# Side-chain changes in an antibody Fv against ribosomal protein eL18

Target, large ribosomal subunit protein eL18: MKRTGSTNSHLRKLISLLKKQERPLWHAVAEELEGPSRKRPHVNLYKIDKYTNDGDIVVVPGKVLGIGKLSHKVTVIALDFSASALNKIRKSGSNALPLTEGINAINKGATVRLMKG

Starting Fv: VH: EVQLVQSGAEVKKPGASVKVSCKASGYIVLIYSIHWVRQAPGQGLEWIGGIYILFDETKYRQKFQGRVTMTADTSTSTVYMELSSLRSEDTAVYYCARTGLFFLFSDSGTPFDVWGQGTLVTVSS VL: DVQVTQSPSSLSASVGDRVTITCRSSQSLLNSYGLNALSWYLHKPGKAPQLLIYEADNRASGVPDRFSGSGSGTDFTLTISSLQPEDFATYYCMQSLSFPLTFGQGTKVEIK

This is the structural model for those sequences.
């Protein structure tokens, strides 16, 4: 189990950063992260595959889980990944990025979608 | 276009302090960490410590604890390393290097993907 | 502290040779995501170190295909399939699983 205090402090600083971004996407992500951890989305790969096309960017304000596979190339940005999800995304030639890298990778004007389930 | 540019060479006497700067450009400085690595003449690379700017946290190698301080000025995208109580064995080239944050709840596993050009610090009487 | 030890300390080779450098860790470098926290760097005198390989086997952007990494856990290898004139340098592995971050002692690759 991770230290609750340190993890909470890091999460609060991430939330503050997200709220300072220009895009409403990041404000929506921040809102989801402010809620209790048990209410954050858990999204399996088969769902991401079903609702995306090749080249899409998807943001999950929660954890990506490893059931299923990706049949096309996507960039998946999330708070966290299971080990199996991370491995499968990388082996399929897709990208898995933490939220901090997502801010850097998605500049103004890029079209992305938010997935909560 | 991502760059780390360090301040120039320094010559110091034993017992003095040195403050080396590392100015970042081409990326969002806040979401990466900056680490300092040195190489003394004839020696390998030695990690000194790092600053996690988003989290306002530092980690130092034990042998430098108490005489190294790392700070960041996000308004100028510049990180500083100050090493005090200098000794002749502190003579080295000092590099800054950046690394990304691994997923939010882990601080392990990321490489130094961009390095500064190095700053020679010479400590001699 | 986690120690990493390189072998050999130095080697002599000719252009075109296949070169293999090993890095052994005092403990497993696998993290909770199943990734190896091991990277390889090239360092020439007067130049900054350059990242070659991260996560044991991923080539960094802009690094030629002749460089490859392999291994897992405690034993890792950097391979240069066909040595080029610009590859004569000192090579370092680094573990980044736990603090303090530690480098191997270096492997100097010299022209024969």
């Amino acid at each position: 189990m991770k230290r609750t205090g340190s993890t909470n402090s890091h999460l609060r600083k991430l939330i503050s950063l997200l709220k300072k971004q220009e895009r409403p996407l990041w404000h929506a992500v921040a809102e989801e992260l402010e809620g209790p951890s048990r209410k954050r989305p858990h999204v399996n790969l088969y769902k991401i595959d079903k609702y995306t096309n090749d080249g899409d960017i998807v943001v999950v304000p929660g954890k990506v889980l490893g059931i299923g596979k990706l049949s096309h190339k996507v960039t998946v940005i999330a708070l966290d990944f299971s080990a199996s999800a991370l491995n499968k995304i990388r082996k399929s030639g897709s990208n898995a990025l933490p939220l901090t890298e997502g801010i850097n990778a998605i500049n103004k004007g890029a079209t992305v979608r938010l997935m909560k389930g | 276009e991502v760059q780390l540019v360090q301040s120039g060479a320094e010559v110091k006497k034993p017992g003095a302090s040195v403050k080396v700067s590392c100015k970042a450009s081409g990326y969002i400085v806040l979401i990466y960490s900056i680490h300092w690595v040195r190489q003394a003449p004839g020696q390998g690379l030695e990690w000194i410590g790092g600053i996690y700017i988003l989290f306002d946290e530092t980690k130092y190698r034990q042998k430098f604890q108490g005489r190294v301080t790392m700070t960041a000025d996000t308004s100028t995208s510049t990180v500083y390393m100050e090493l005090s109580s200098l000794r002749s064995e502190d003579t080295a080239v000092y590099y800054c290097a950046r690394t990304g944050l691994f997923f939010l709840f882990s601080d392990s596993g990321t490489p130094f993907d961009v390095w500064g050009q190095g700053t020679l610090v010479t400590v001699s009487s | 502290d986690v120690q990493v030890t390189q072998s050999p300390s130095s080697l002599s080779a000719s252009v075109g040779d296949r070169v293999t450098i090993t890095c052994r860790s005092s403990q497993s470098l696998l993290n909770s995501y199943g990734l190896n926290a091991l990277s390889w760097y090239l360092h020439k005198p007067g130049k900054a170190p350059q990242l070659l390989i991260y996560e044991a086997d991923n080539r960094a952007s802009g690094v030629p295909d002749r460089f490859s990494g392999s291994g897992s856990g405690t034993d890792f290898t950097l391979t240069i399939s066909s040595l080029q004139p610009e590859d004569f340098a000192t090579y370092y592995c680094m573990q980044s699983l736990s603090f303090p971050l530690t480098f191997g002692q270096g492997t100097k690759v010299e022209i024969k």

Residues were numbered sequentially along each chain, not by an antibody scheme. The prefixes H: and L: mark the heavy and light chains, and residues without a prefix belong to the target. All structures and binding effects described here were computed, and none was measured.

The site combined hydrophobic side chains with polar neighbours. In CDR-H3, H:F103 lay against F81, L86 and P98, H:L104 against H10, L11 and L79, and H:F105 against L79. CDR-H2 met the helix bearing H10, K13 and L17, while CDR-H1 met the helix bearing T100, E101 and N104. L:Y33 hydrogen-bonded to D80, and L:E55 formed a salt bridge with R90.

Each variant was made from, and compared with, the best design so far, called the reference.

## 1. H:I31T

H:I31T gave a better predicted binder and became the reference. In CDR-H1, isoleucine had rested against T100 and N104. Threonine kept the T100 contact and hydrogen-bonded to N104, which also gained a backbone hydrogen bond from H:I28. A small side chain with both a methyl and a hydroxyl probably suited this partly polar surface.

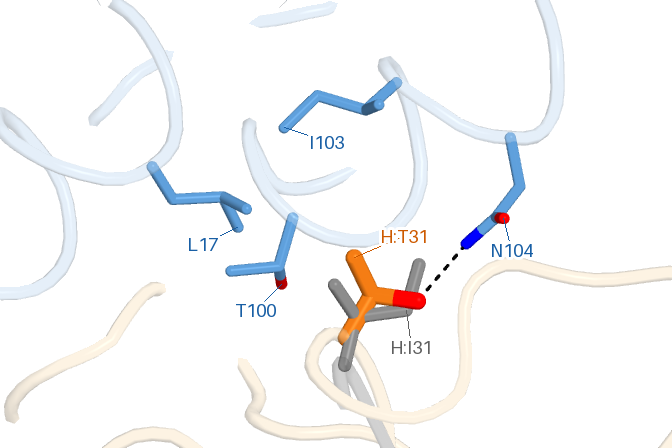
H:I31T with the old side chain in gray, the new one in orange, and target residues L17, T100, I103 and N104 in blue. Only one of the repeated predictions is pictured each time, with dashes for its possible hydrogen bonds; the discussion ignores those that don't recur across predictions.

## 2. L:E55D

L:E55D ranked about level with the reference and was not kept. The shorter acid in CDR-L2 lost its salt bridge and only grazed R90. Elsewhere, H:D107 and L:L97 gained backbone hydrogen bonds with M1, and L:F99 settled against it. Either the salt bridge contributed little or these gains offset its loss.

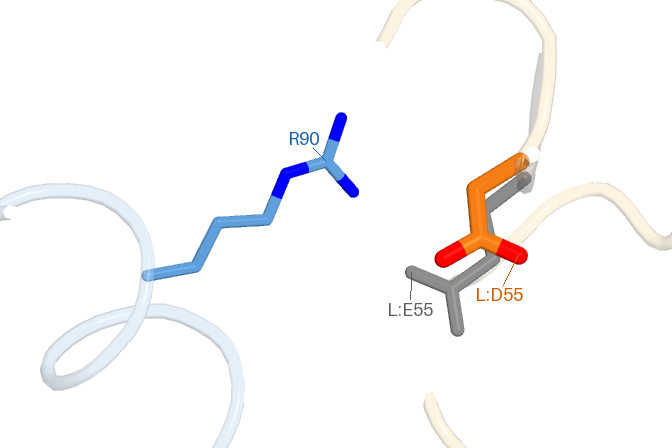
L:E55D beside target residue R90.

## 3. H:L54W + H:F102D + H:F105Q

With H:L54W + H:F102D + H:F105Q, predicted affinity was far lower, and the reference stood. H:L54 had contacted K13 and L17, H:F102 had brushed P98, and H:F105 had covered H10, L11 and L79. The variant could not be placed reliably on the target. Exchanging two CDR-H3 rings for polar groups may have removed useful hydrophobic surface, but the bulky tryptophan could also have contributed.

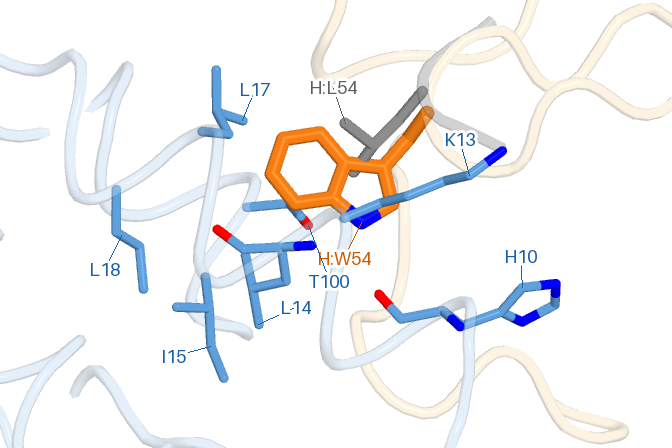
H:L54W, with the variant laid onto the reference pose, among target residues including K13, L14, L17 and T100.

## 4. H:F103W + H:F105S + L:L35I

H:F103W + H:F105S + L:L35I underperformed heavily in silico and was discarded. Tryptophan gave up the contacts of H:F103 with F81, L86 and P98 for a glancing one with L79. Serine held none of the contacts of H:F105, and L:I35 only skimmed L86, where leucine had rested. The Fv moved on the target, and H:L104 lost L11. Disrupted hydrophobic packing was the likely cause, although no single change could be blamed.

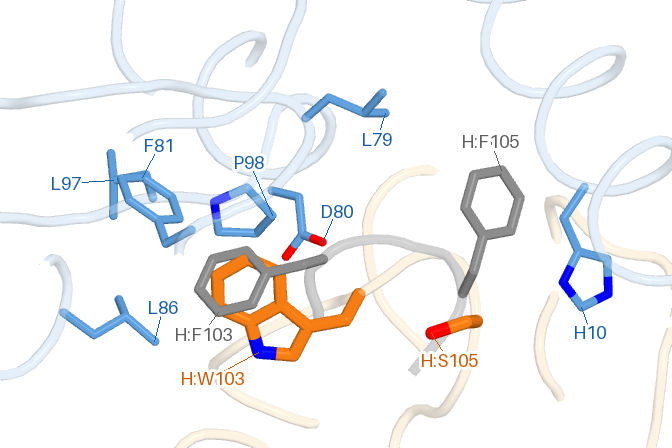
H:F103W and H:F105S with target residues including H10, L79, F81, L86 and P98.

## 5. H:L54Q + H:F102I

H:L54Q + H:F102I was a far poorer predicted binder, so the reference remained. The old residues had supplied packing against K13 and L17 and a marginal contact with P98, respectively. No dependable binding geometry emerged for the new pair. Polar glutamine may have been a poor partner for L17, but the loss of the ring at H:102 was not tested separately.

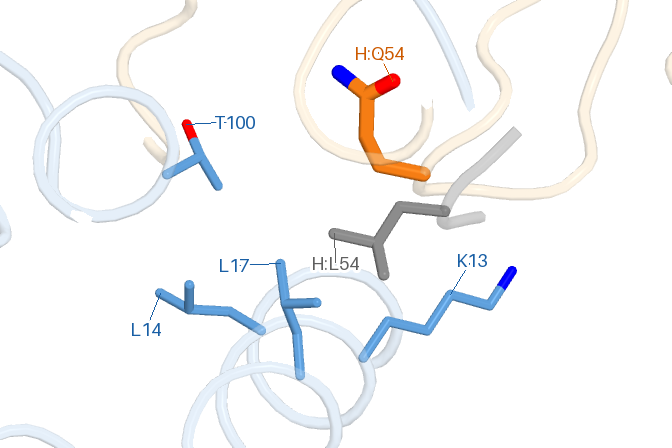
H:L54Q near target residues K13, L14, L17 and T100.

## 6. H:F55Q

The single change H:F55Q ranked far lower and was dropped. This CDR-H2 ring had lain against H10 and K13. Glutamine retained the H10 contact and the backbone hydrogen bond to K13, but no longer packed against the lysine. H:L54 also lost its packing with L17, as did H:E57 with H10, and a gain between H:I28 and N104 did not compensate. The ring therefore appeared to help seat its whole loop.

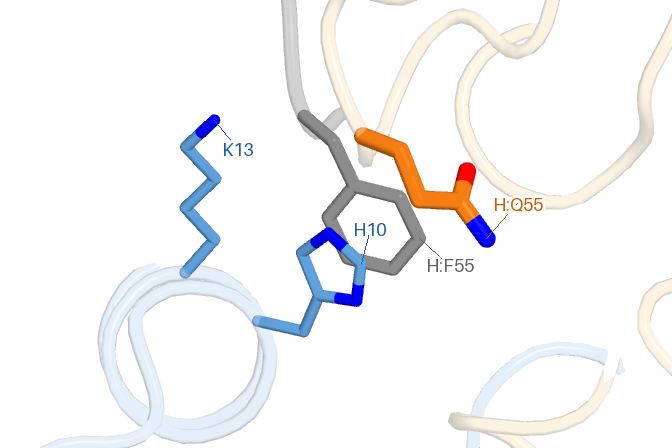
H:F55Q beside target residues H10 and K13.

## 7. H:Y32N + H:L54P + H:G100S

Predicted affinity was much lower for H:Y32N + H:L54P + H:G100S, which was set aside. In the reference, H:Y32 leaned on E101, H:G100 just reached it, and H:L54 met K13 and L17. The variant's placement was too uncertain to assign contacts. Proline could have distorted CDR-H2, or the other changes could have spoiled the fit around E101.

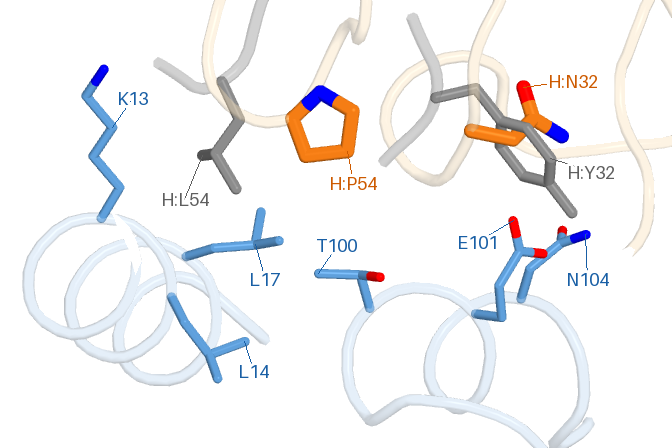
H:L54P and H:Y32N with target residues including K13, L17, E101 and N104.

## 8. H:V29F + L:N58R

H:V29F + L:N58R outperformed the reference in silico and replaced it. Neither residue at H:29 made a lasting target contact. At L:58, where asparagine had made none either, arginine lay against R90, bringing two positive charges together. In CDR-H1, H:I28 gained I103 and H:L30 gained L17, while H:Y32 lost its packing with E101.

Arginines can stack despite their charge, and phenylalanine may have repositioned CDR-H1 indirectly. The comparison could not separate these explanations.

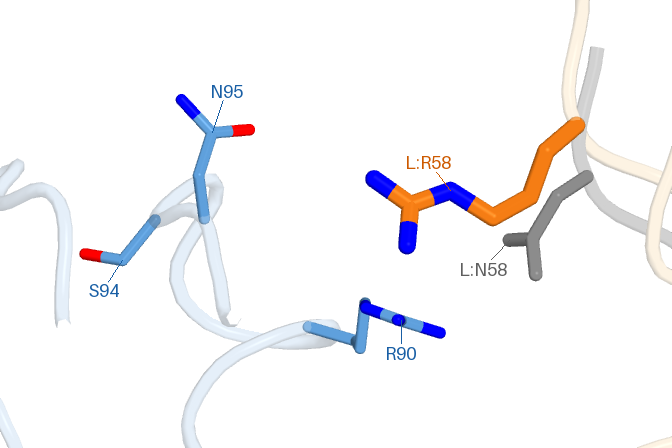
L:N58R near target residues R90, S94 and N95.

## 9. H:I28F + H:G100V

H:I28F + H:G100V made a poorer predicted binder and was not retained. Phenylalanine kept the I103 contact and the backbone hydrogen bond to N104, and added packing against N104. Valine pressed against E101, which glycine had scarcely reached. However, H:L104 lost L11 and H:F105 lost T7. The added bulk seemed to gain local contacts at the expense of more valuable ones in CDR-H3.

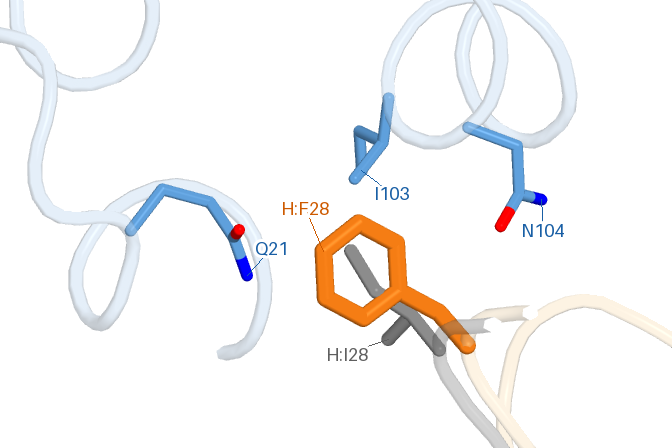
H:I28F beside target residues Q21, I103 and N104.

## 10. H:T31N + H:L104I + L:R58Y

The combination H:T31N + H:L104I + L:R58Y ranked far lower, leaving the reference in place. H:T31 had engaged T100 and N104, H:L104 had sat among H10, L11 and L79, and L:R58 had met R90. Without a trustworthy model of the new complex, contacts could not show which change was responsible.

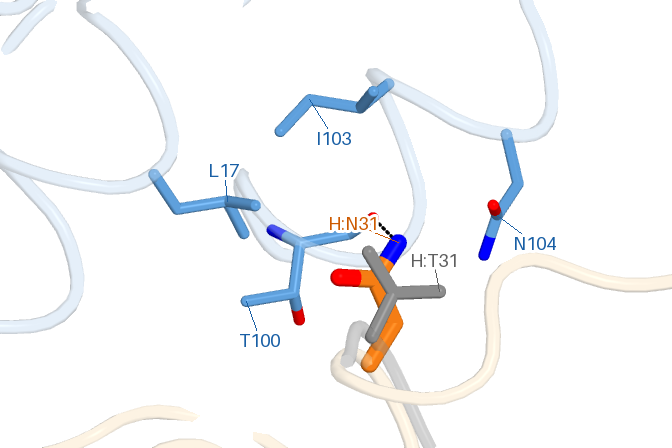
H:T31N among target residues L17, T100, I103 and N104.

## 11. H:I28N

H:I28N left predicted affinity essentially unchanged and was not carried forward. Asparagine lost the packing against I103 but preserved the backbone hydrogen bond to N104. Meanwhile, H:Y32 gained a hydrogen bond to E101 and H:Y52 reached R3. A hydrophobic side chain at H:28 thus appeared dispensable, perhaps because other contacts compensated.

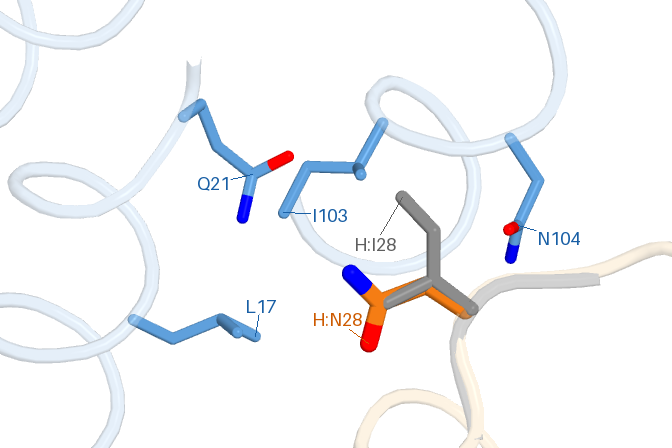
H:I28N with target residues L17, Q21, I103 and N104.

## 12. H:F55Y + H:T99A + L:S98E

H:F55Y + H:T99A + L:S98E ranked higher and became the reference. Tyrosine maintained the ring contacts with H10 and K13 and added R3, although the backbone hydrogen bond to K13 was gone. H:99 had no persistent target contact before or after, and L:E98 brushed M1, whereas serine had lacked a stable partner. The R3 contact offered a plausible explanation, consistent with the value of a ring inferred from variant 6, but the tyrosine was never tested alone.

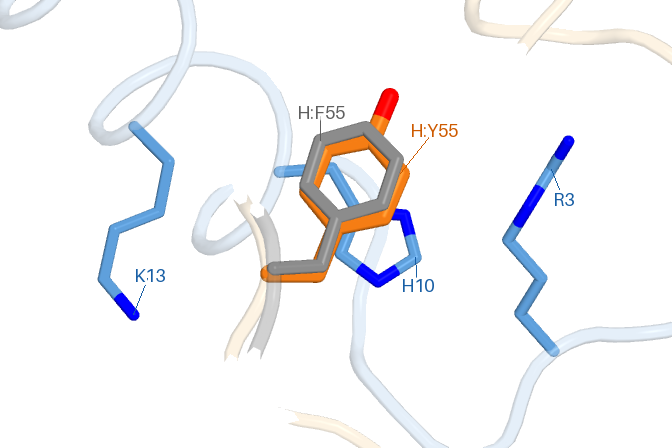
H:F55Y beside target residues R3, H10 and K13.

## 13. H:L54W + H:L101R + H:L104K

In silico, H:L54W + H:L101R + H:L104K underperformed by a wide margin, and it was rejected. Tryptophan added L14, T100 and a backbone hydrogen bond with K13 to the contacts of H:L54, while H:101 remained marginal. Lysine left the patch that H:L104 had occupied, formed by T7, H10, L11 and L79, and made a salt bridge with D80.

The Fv settled differently, with new contacts at L17 and R90, including a salt bridge from L:D57 to R90. Yet H:L30 lost L17, H:Y55 lost K13, and H:E57 lost its hydrogen bond to H10. New ion pairs apparently could not replace the original fit.

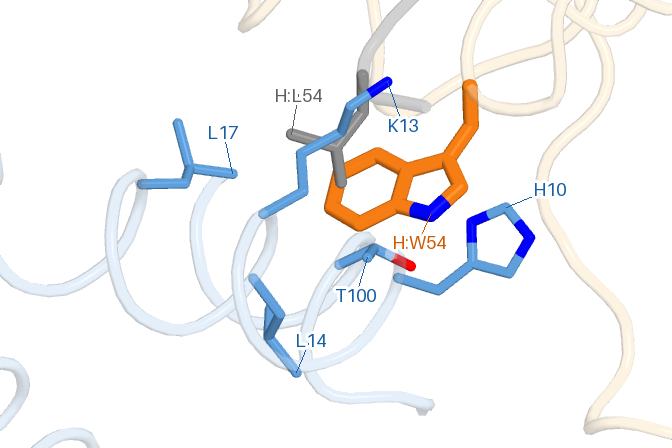
H:L54W among target residues H10, K13, L14, L17 and T100.

## 14. L:L97Y + L:F99Y

L:L97Y + L:F99Y was a comparable predicted binder, and the reference was retained. In CDR-L3, L:97 kept its main-chain hydrogen bond with M1, and the ring at L:99 still lay against that methionine. L:Y33 gained packing with D80. The tolerance probably arose because one contact needed only the backbone and the other accepted either ring.

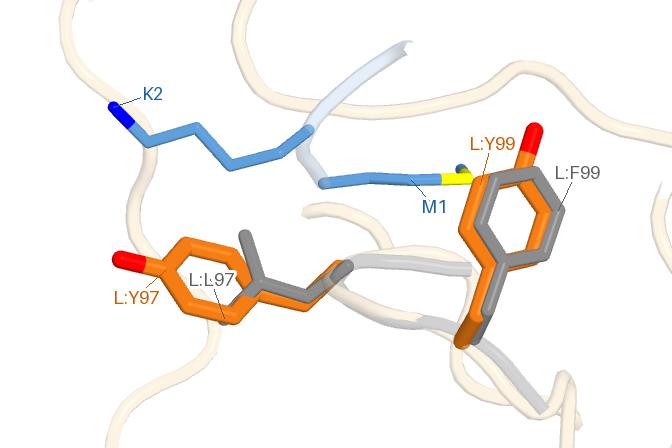
L:F99Y and L:L97Y beside target residues M1 and K2.

## The final design and what the target favors

Variant 12 was the best overall and a far better predicted binder than the start, with a confidently modelled interface. It carried H:V29F + H:I31T + H:F55Y + H:T99A + L:N58R + L:S98E.

Final Fv: VH: EVQLVQSGAEVKKPGASVKVSCKASGYIFLTYSIHWVRQAPGQGLEWIGGIYILYDETKYRQKFQGRVTMTADTSTSTVYMELSSLRSEDTAVYYCARAGLFFLFSDSGTPFDVWGQGTLVTVSS VL: DVQVTQSPSSLSASVGDRVTITCRSSQSLLNSYGLNALSWYLHKPGKAPQLLIYEADRRASGVPDRFSGSGSGTDFTLTISSLQPEDFATYYCMQSLEFPLTFGQGTKVEIK

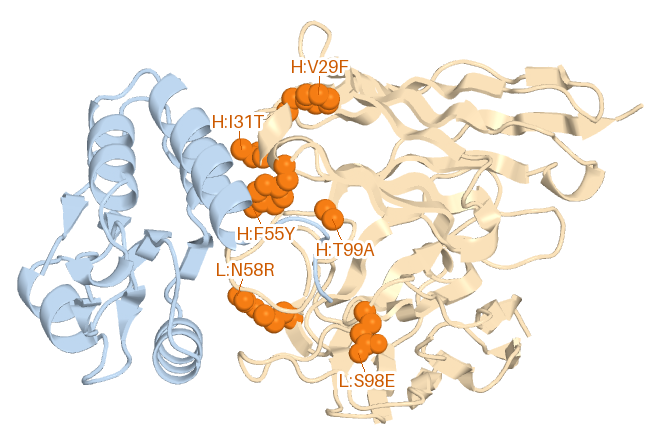
The whole final complex, with the target in pale blue, the binder in pale orange and side chains that differ from the start as orange spheres.

The predictions favored a hydrophobic CDR-H3, with H:F103 against F81, L86 and P98, and H:L104 and H:F105 around L79. They favored leucine at H:54 facing K13 and L17, an aromatic ring at H:55 over H10 and K13, and a small hydrogen-bonding threonine at H:31 beside N104. Only the last two preferences were supported by single changes. The light chain supplied contacts at M1, D80, L86 and R90, and the substitutions tried at L:55, L:97 and L:99 were tolerated, as was asparagine at H:28.

The predictions disfavored glutamine in place of the H:55 ring. They also disfavored combinations that replaced H:L54, enlarged H:G100, or put polar or differently shaped side chains at H:102 to H:105. Additional contacts brought no predicted benefit when the central hydrophobic packing was lost.